Changing a nanobody against soluble cytochrome b562

Target sequence: MKRLSSALLPLLAVLLTAPATARDLSEDMDMIAANYSAVLHADNPDTLKQALADMHAAAKDAREATPPKLRGQAPDSPQMQDYRRGIDTLLGQIEQAQTRVDHGDVQGAKQIAGHFKQTRDENHAKFR

Starting nanobody: QVQLQESGGGLVQAGGSLRLSCAASGSTLKDYITGWYRQAPGKEREFVAAIVRRGGTKYADSVKGRFTISRDNAKNTVYLQMNSLKPEDTAVYYCAVFSWDDTDPDYWGQGTQVTVSS

The two are predicted to dock like this:
């Protein structure tokens, strides 16, 4: 006289969060460009600070990408190191602009931002 | 030659909603970065939001959580859904498109007025 084994297993809802998808370089370059437009069209120091921070983050993401021309190379290959140096140059320029706006020098920050395009374009054309 | 036409602007009470549309002809918006910009009287044009070719988005801090940019490739149209509108959102809103290698958008719409009354 023992019937029963309804083991109601609790439905473990495994929330399958999709793994964070690695961005490819073309999206990273588009995000850098969108954030650069936000830098150029910032109308006050606080907006400029935020746009520079977002551009810095997008460039850091691009630093961790592998350019299509360099697929199959070791992560520490000379060409991968050269790619990252190009991104590091851009990051350094963004950080200089951030320092200027932190000290209230919006014009100096925007003057430095005028160089971002050339640095981005030189690196992108090299490893595109 | 790309032509962009904004629509959906108007007068709305604070807390209300509007949906702006940017319809394109002469080009396919999925091949560009599309941005929304706004210009209030006496101010320079400011960035609002962008959508990149693969669908990534960026928002100005002042609109995050209230505004949503989206693209409908079948209609060749980019939208800006604006919720919880504030008087500070009053401006002419422009859409514009550009390539990743530009500093300013190549093509601009003519603008649509948004007025938020208190």
């Amino acid at each position: 006289m023992k019937r029963l084994s309804s083991a109601l297993l609790p439905l473990l809802a495994v929330l399958l969060t999709a793994p964070a998808t690695a961005r490819d370089l073309s999206e990273d370059m588009d995000m850098i460009a969108a954030n650069y437009s936000a830098v150029l069209h910032a109308d006050n120091p606080d907006t400029l600070k935020q746009a520079l921070a977002d551009m810095h983050a997008a460039a850091k993401d691009a630093r961790e990408a592998t350019p299509p021309k360099l697929r199959g190379q070791a992560p520490d290959s000379p060409q991968m190191q050269d790619y990252r140096r190009g991104i590091d140059t851009l990051l350094g320029q963004i950080e200089q602009a951030q320092t200027r706006v932190d000290h209230g020098d919006v014009q100096g920050a925007k003057q430095i931002a005028g160089h971002f395009k050339q640095t981005r374009d030189e690196n992108h054309a090299k490893f595109r | 030659q790309v032509q962009l036409q904004e629509s959906g602007g108007g007068l709305v009470q604070a807390g209300g909603s509007l949906r702006l549309s940017c319809a394109a002809s002469g080009s396919t918006l999925k091949d560009y970065i599309t941005g929304w910009y706004r210009q209030a009287p006496g101010k320079e044009r400011e960035f609002v939001a962008a959508i990149v070719r693969r669908g990534g988005t960026k928002y100005a801090d002042s609109v995050k959580g209230r505004f949503t940019i989206s693209r409908d490739n079948a209609k060749n149209t980019v939208y800006l859904q604006m919720n919880s509108l504030k008087p500070e959102d009053t401006a002419v809103y422009y859409c514009a498109v550009f390539s990743w290698d530009d500093t300013d958008p190549d093509y601009w719409g003519q603008g649509t007025q948004v007025t938020v009354s208190s």

The site on soluble cytochrome b562 was mostly helical. One stretch ran from target D24 to Q50, passing the acidic E27 and D30, then M31, A33 and A34, then H41. Another supplied K117, R120, H124 and R128. The nanobody's CDR1, CDR2 and framework met the first stretch, while CDR3 reached both. Numbering is sequential along each chain and follows no antibody scheme. All structures and changes in binding described here were computed, and none was measured.

Each mutant was made from the best design so far, the incumbent, and compared with it. The first was A50W+R53Y+G56K+W100E. In CDR2, A50 had grazed target A34, G56 had grazed E27 and M31, and R53 had a salt bridge and backbone hydrogen bond to D30. In CDR3, W100 had lain against target H124 and R128, with a backbone hydrogen bond to R120. The mutant scored far below the incumbent, and no reliable complex emerged. Losing both a salt bridge and a large aromatic surface may have been costly, but the four changes cannot be separated.

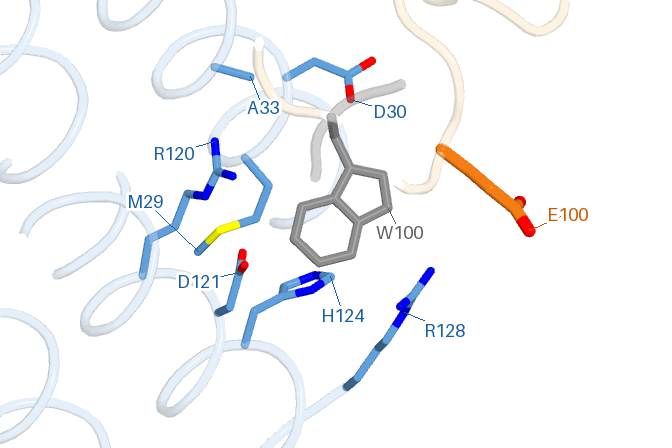
W100E near target D30, R120, H124 and R128, with the old side chain gray, the new one orange and target residues blue. Here and below, any dashes link polar atoms that lie close in one sampled model; a bond that most other predictions lack is treated as absent in the text.

Next came I33S+T57P+F98G+D102N. I33 in CDR1 had rested on target D30, and F98 in CDR3 on A33 and S37, while T57 only brushed M31 and D102 brushed K117 and R120. By the model, this mutant was much less likely to bind, and its placement was uncertain. Shrinking two hydrophobic side chains plausibly hollowed out the interface, though the proline could also have strained CDR2.

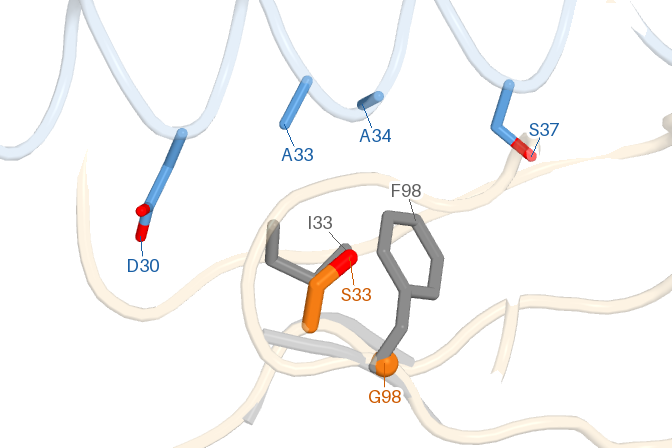
F98G and I33S with target D30, A33, A34 and S37.

I33F+V52E+R53H+G56S altered the residues around target D30, which I33, V52 and R53 all touched; V52 also met M31, and G56 lay at the edge of E27 and M31. It fell far below the incumbent, without a dependable pose. Adding a carboxylate and removing an arginine beside an acidic patch may have been responsible.

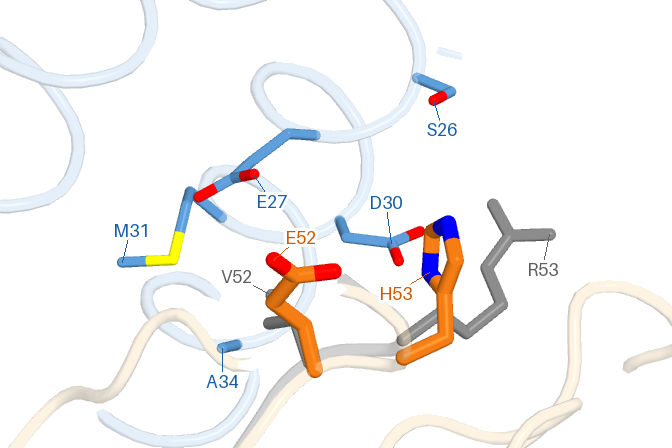
V52E and R53H with target E27, D30 and M31.

R54Y replaced a CDR2 arginine that formed a salt bridge with target D24. The score was about level, and the starting design stayed. The tyrosine lay against target E27 and M31 instead, suggesting that the bridge was dispensable or that new packing made up for it.

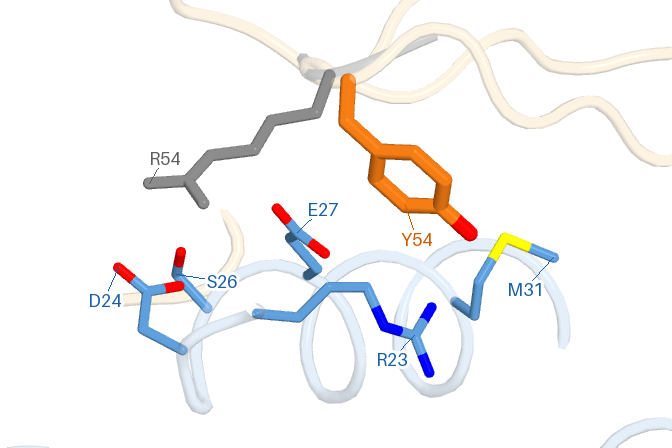
R54Y with target D24, E27 and M31.

K58I removed a CDR2 lysine that hydrogen-bonded to target N35 and paired with target D54. This mutant scored above the starting design and became the incumbent. The isoleucine settled against target M31, A34 and N35. Covering the nonpolar methionine and alanine was probably worth more than the lysine's polar contacts, which must compete with water.

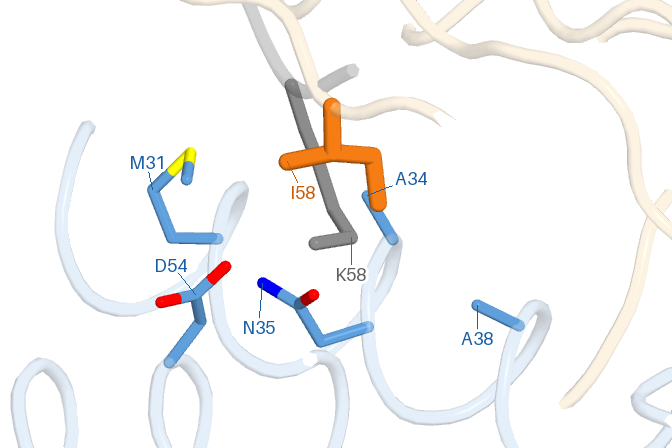
K58I with target M31, A34, N35 and D54.

I33T+R53L+I58T+D101L changed that isoleucine, both I33 and R53 at target D30, and D101 in CDR3, which touched target R120 and H124 and formed a salt bridge with R128. The model judged it far less likely to bind and could not place it with confidence. Two salt bridges and some hydrophobic bulk went at once, so the cause remained open.

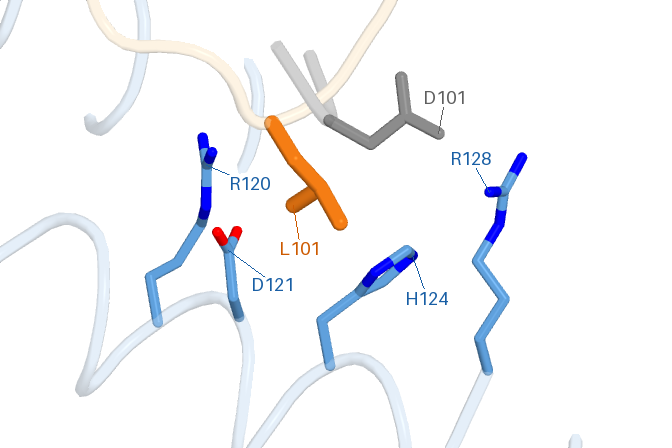
D101L with target R120, H124 and R128.

D101Y changed the same aspartate alone, again removing its pairing with target R128. It scored about the same as the incumbent and was not kept. The tyrosine retained the backbone hydrogen bond to target R120 and lay against H124 and R128, so a negative charge did not seem essential here.

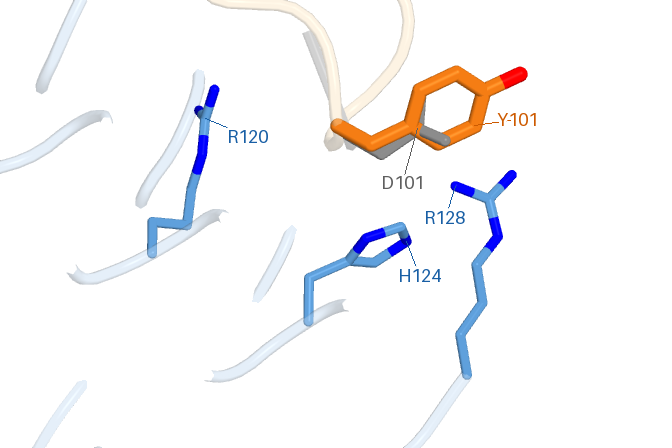
D101Y with target R120, H124 and R128.

V52K+W100M+D102Y+T103K followed. V52 had contacted target D30 and M31, and W100 spanned M29, D30, H124 and R128. W100 and D102 both made backbone hydrogen bonds to target R120, and T103 rested on Y36 and K117. The score dropped far below the incumbent's, with no trustworthy pose. Perhaps methionine could not span both stretches as tryptophan had, or the lysine at 103 was repelled by target K117.

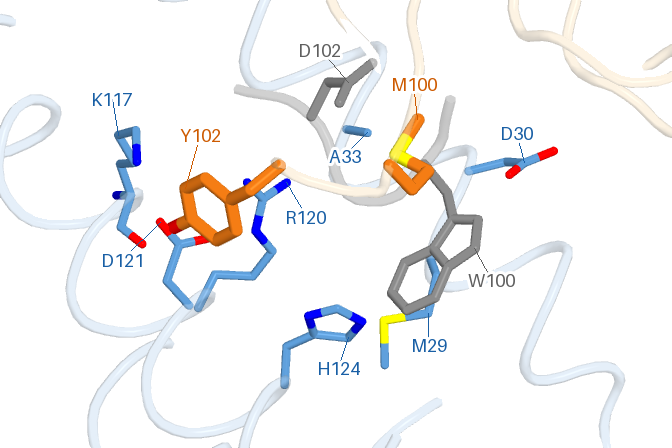
W100M and D102Y with target M29, D30, K117, R120 and H124.

In V52T+G56T+S99R+D102T, the valine had sat on target D30 and M31, and the aspartate had its backbone bond to R120; G56 and S99 had no persistent contact. By the model it was more likely to bind, and all four changes were carried forward alongside K58I. T52 and T56 each hydrogen-bonded to target E27 and touched M31. R99 made no lasting contact, and T102 kept the backbone bond. Threonine offers a hydroxyl for a carboxylate and a methyl for a methionine, which makes the CDR2 pair the likeliest explanation, although neither was tested alone.

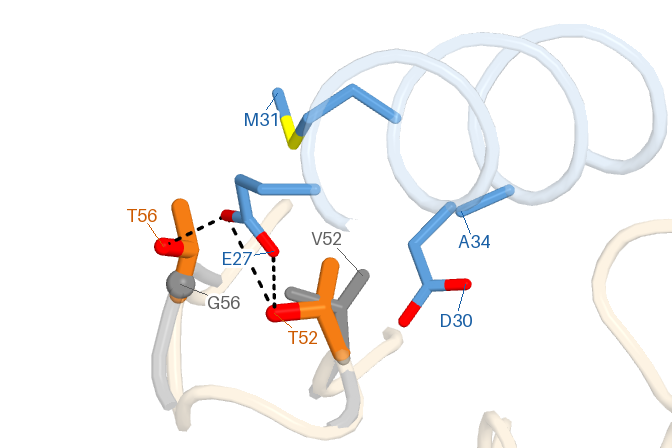
V52T and G56T with target E27, D30 and M31.

I58Y put an aromatic ring where isoleucine had covered target M31, A34 and N35. It scored far below the new incumbent. The tyrosine still reached target M31 and N35 but lost A34, and binder T52 and T56 both came off M31. The ring was probably too bulky to sit close without disturbing its neighbours.

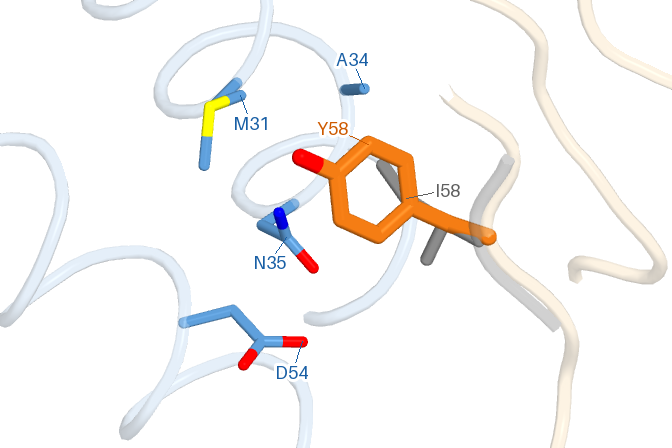
I58Y with target M31, A34 and N35.

D104E lengthened a CDR3 side chain hydrogen-bonded to target H41. The predicted likelihood of binding hardly moved, and the incumbent stood. Glutamate made the same bond, so either length apparently served.

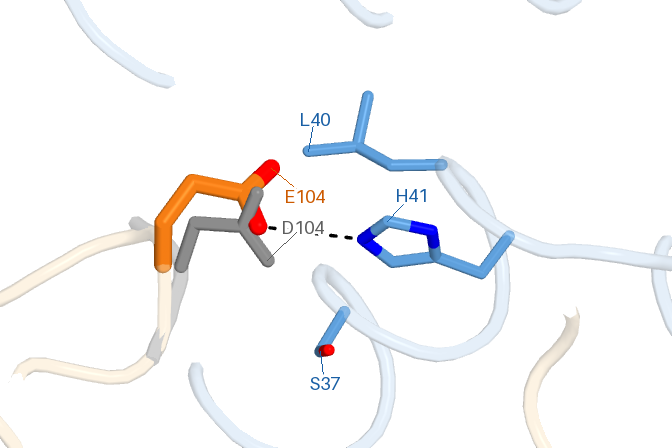
D104E with target S37, L40 and H41.

T103E introduced a charge where threonine had leaned on target Y36 and K117. This mutant was roughly even with the incumbent and was left behind. The glutamate formed a salt bridge with target R128, while binder W100 shifted from target M29, D30 and H124 to I32, A33 and Y36. CDR3 seemed to trade one set of contacts for another of similar worth.

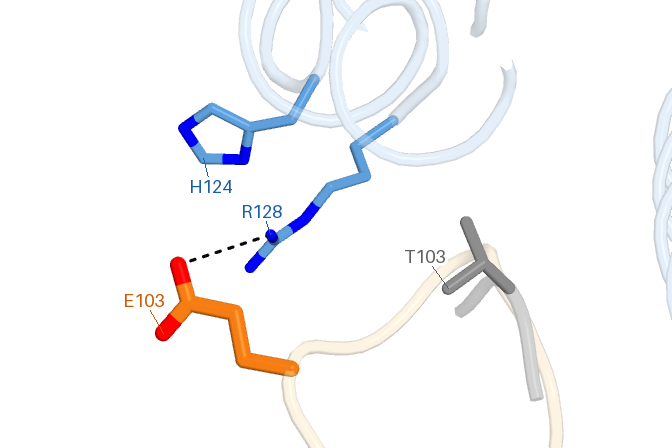
T103E with target H124 and R128.

I33V trimmed the side chain resting on target D30. It scored much like the incumbent, which remained. Valine touched target D30 and A34, although CDR3 lost some contacts, including T103 with K117. A slightly smaller branched residue appeared adequate.

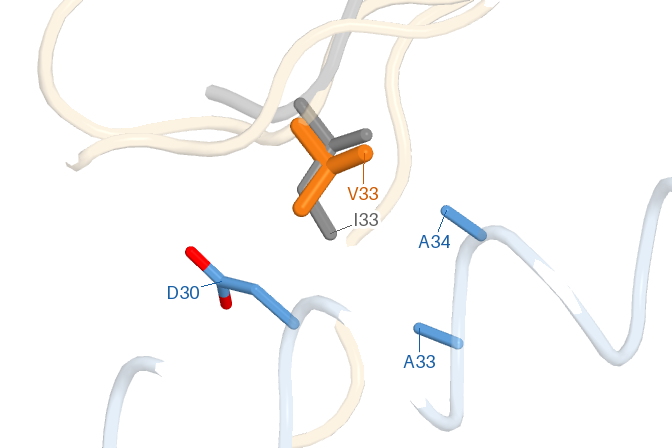
I33V with target D30, A33 and A34.

F98Y added a hydroxyl to the ring now lying over target A33 and A34. By the model, binding was about as likely as before, and phenylalanine stayed. Tyrosine covered the same alanines, suggesting that the shared ring did the work.

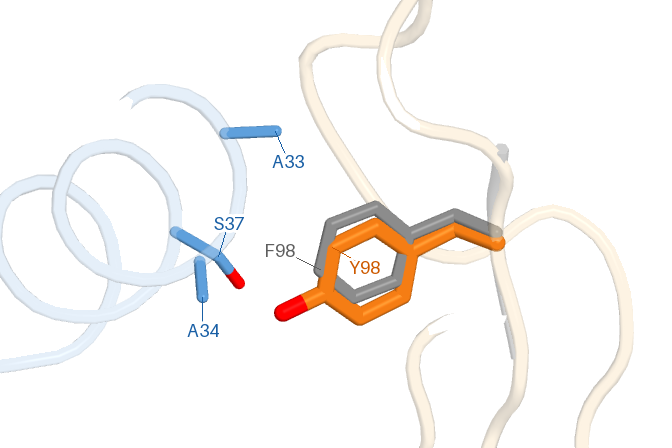
F98Y with target A33, A34 and S37.

I33P+T52V+R54T+R99P involved I33 on target D30, T52 with its hydrogen bond to E27, R54 with its salt bridge to D24, and R99, which had no stable partner. It scored well short of the incumbent, a large drop, though a pose was still obtained. P33 stayed on target D30, V52 lost the bond to E27, T54 made one of its own, and P99 grazed R120. Binder W100 shifted toward target I32, A33 and Y36, but a similar shift had been harmless with T103E. The contacts do not settle the cause; the prolines may have strained their loops.

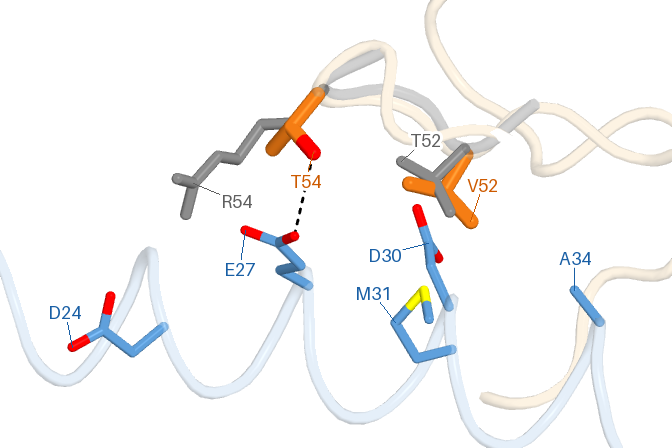
T52V and R54T with target D24, E27, D30 and M31.

T28S changed a CDR1 residue with no regular target contact. The score was essentially unchanged, and threonine was retained. Serine also stayed clear of the target, as expected outside the interface.

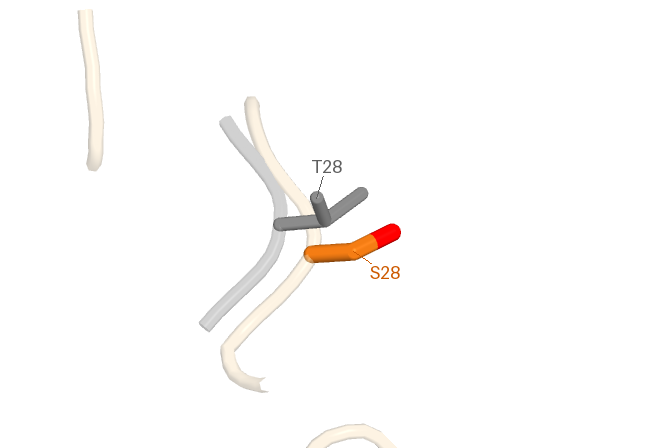
T28S, with no target residue close enough to be drawn.

I33K+T56P+F98V+D101N replaced I33 on target D30, T56 on E27 and M31, F98 over A33 and A34, and D101 at R120 and R128. The mutant was far less likely to bind, by the model, and had no convincing pose. Loss of the ring or the threonine hydroxyl could have contributed, but no change was isolated.

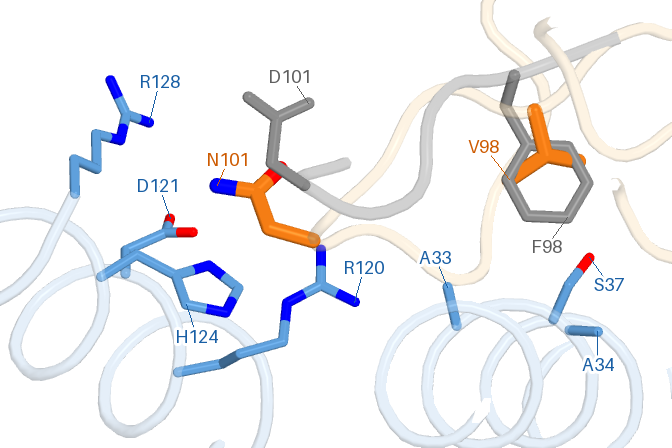
D101N and F98V with target A33, A34, R120 and R128.

The best design overall was V52T+G56T+K58I+S99R+D102T. It scored above the start and had a confidently predicted interface.

Final sequence: QVQLQESGGGLVQAGGSLRLSCAASGSTLKDYITGWYRQAPGKEREFVAAITRRGTTIYADSVKGRFTISRDNAKNTVYLQMNSLKPEDTAVYYCAVFRWDTTDPDYWGQGTQVTVSS

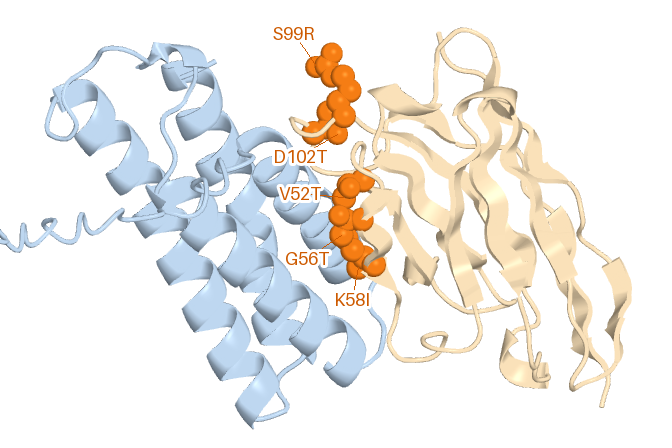
The whole final complex, with the target pale blue, the binder pale orange and the side chains that differ from the start as orange spheres.

On this target, the predictions favor a compact hydrophobic side chain at binder position 58, against target M31 and A34, where isoleucine beat both lysine and tyrosine. They also favor small hydrogen-bond donors at 52 and 56 facing target E27, though these arrived with other changes. Around them, the best design kept a branched nonpolar residue at 33 and R53 on target D30, an aromatic ring at 98 over A33 and A34, and W100 between the two stretches. Framework Y37 and F47, never varied, held the region around target H41. R53 and W100 were only replaced in combinations, so their importance is inferred.

Binder positions 54, 101, 103 and 104 each tolerated a substitution, and gaining or losing a salt bridge at 54, 101 or 103 made little predicted difference. The predictions argue against a bulky ring at 58 and, less certainly, against loop prolines or stripping several contacts at once from the residues facing target D30 to A34.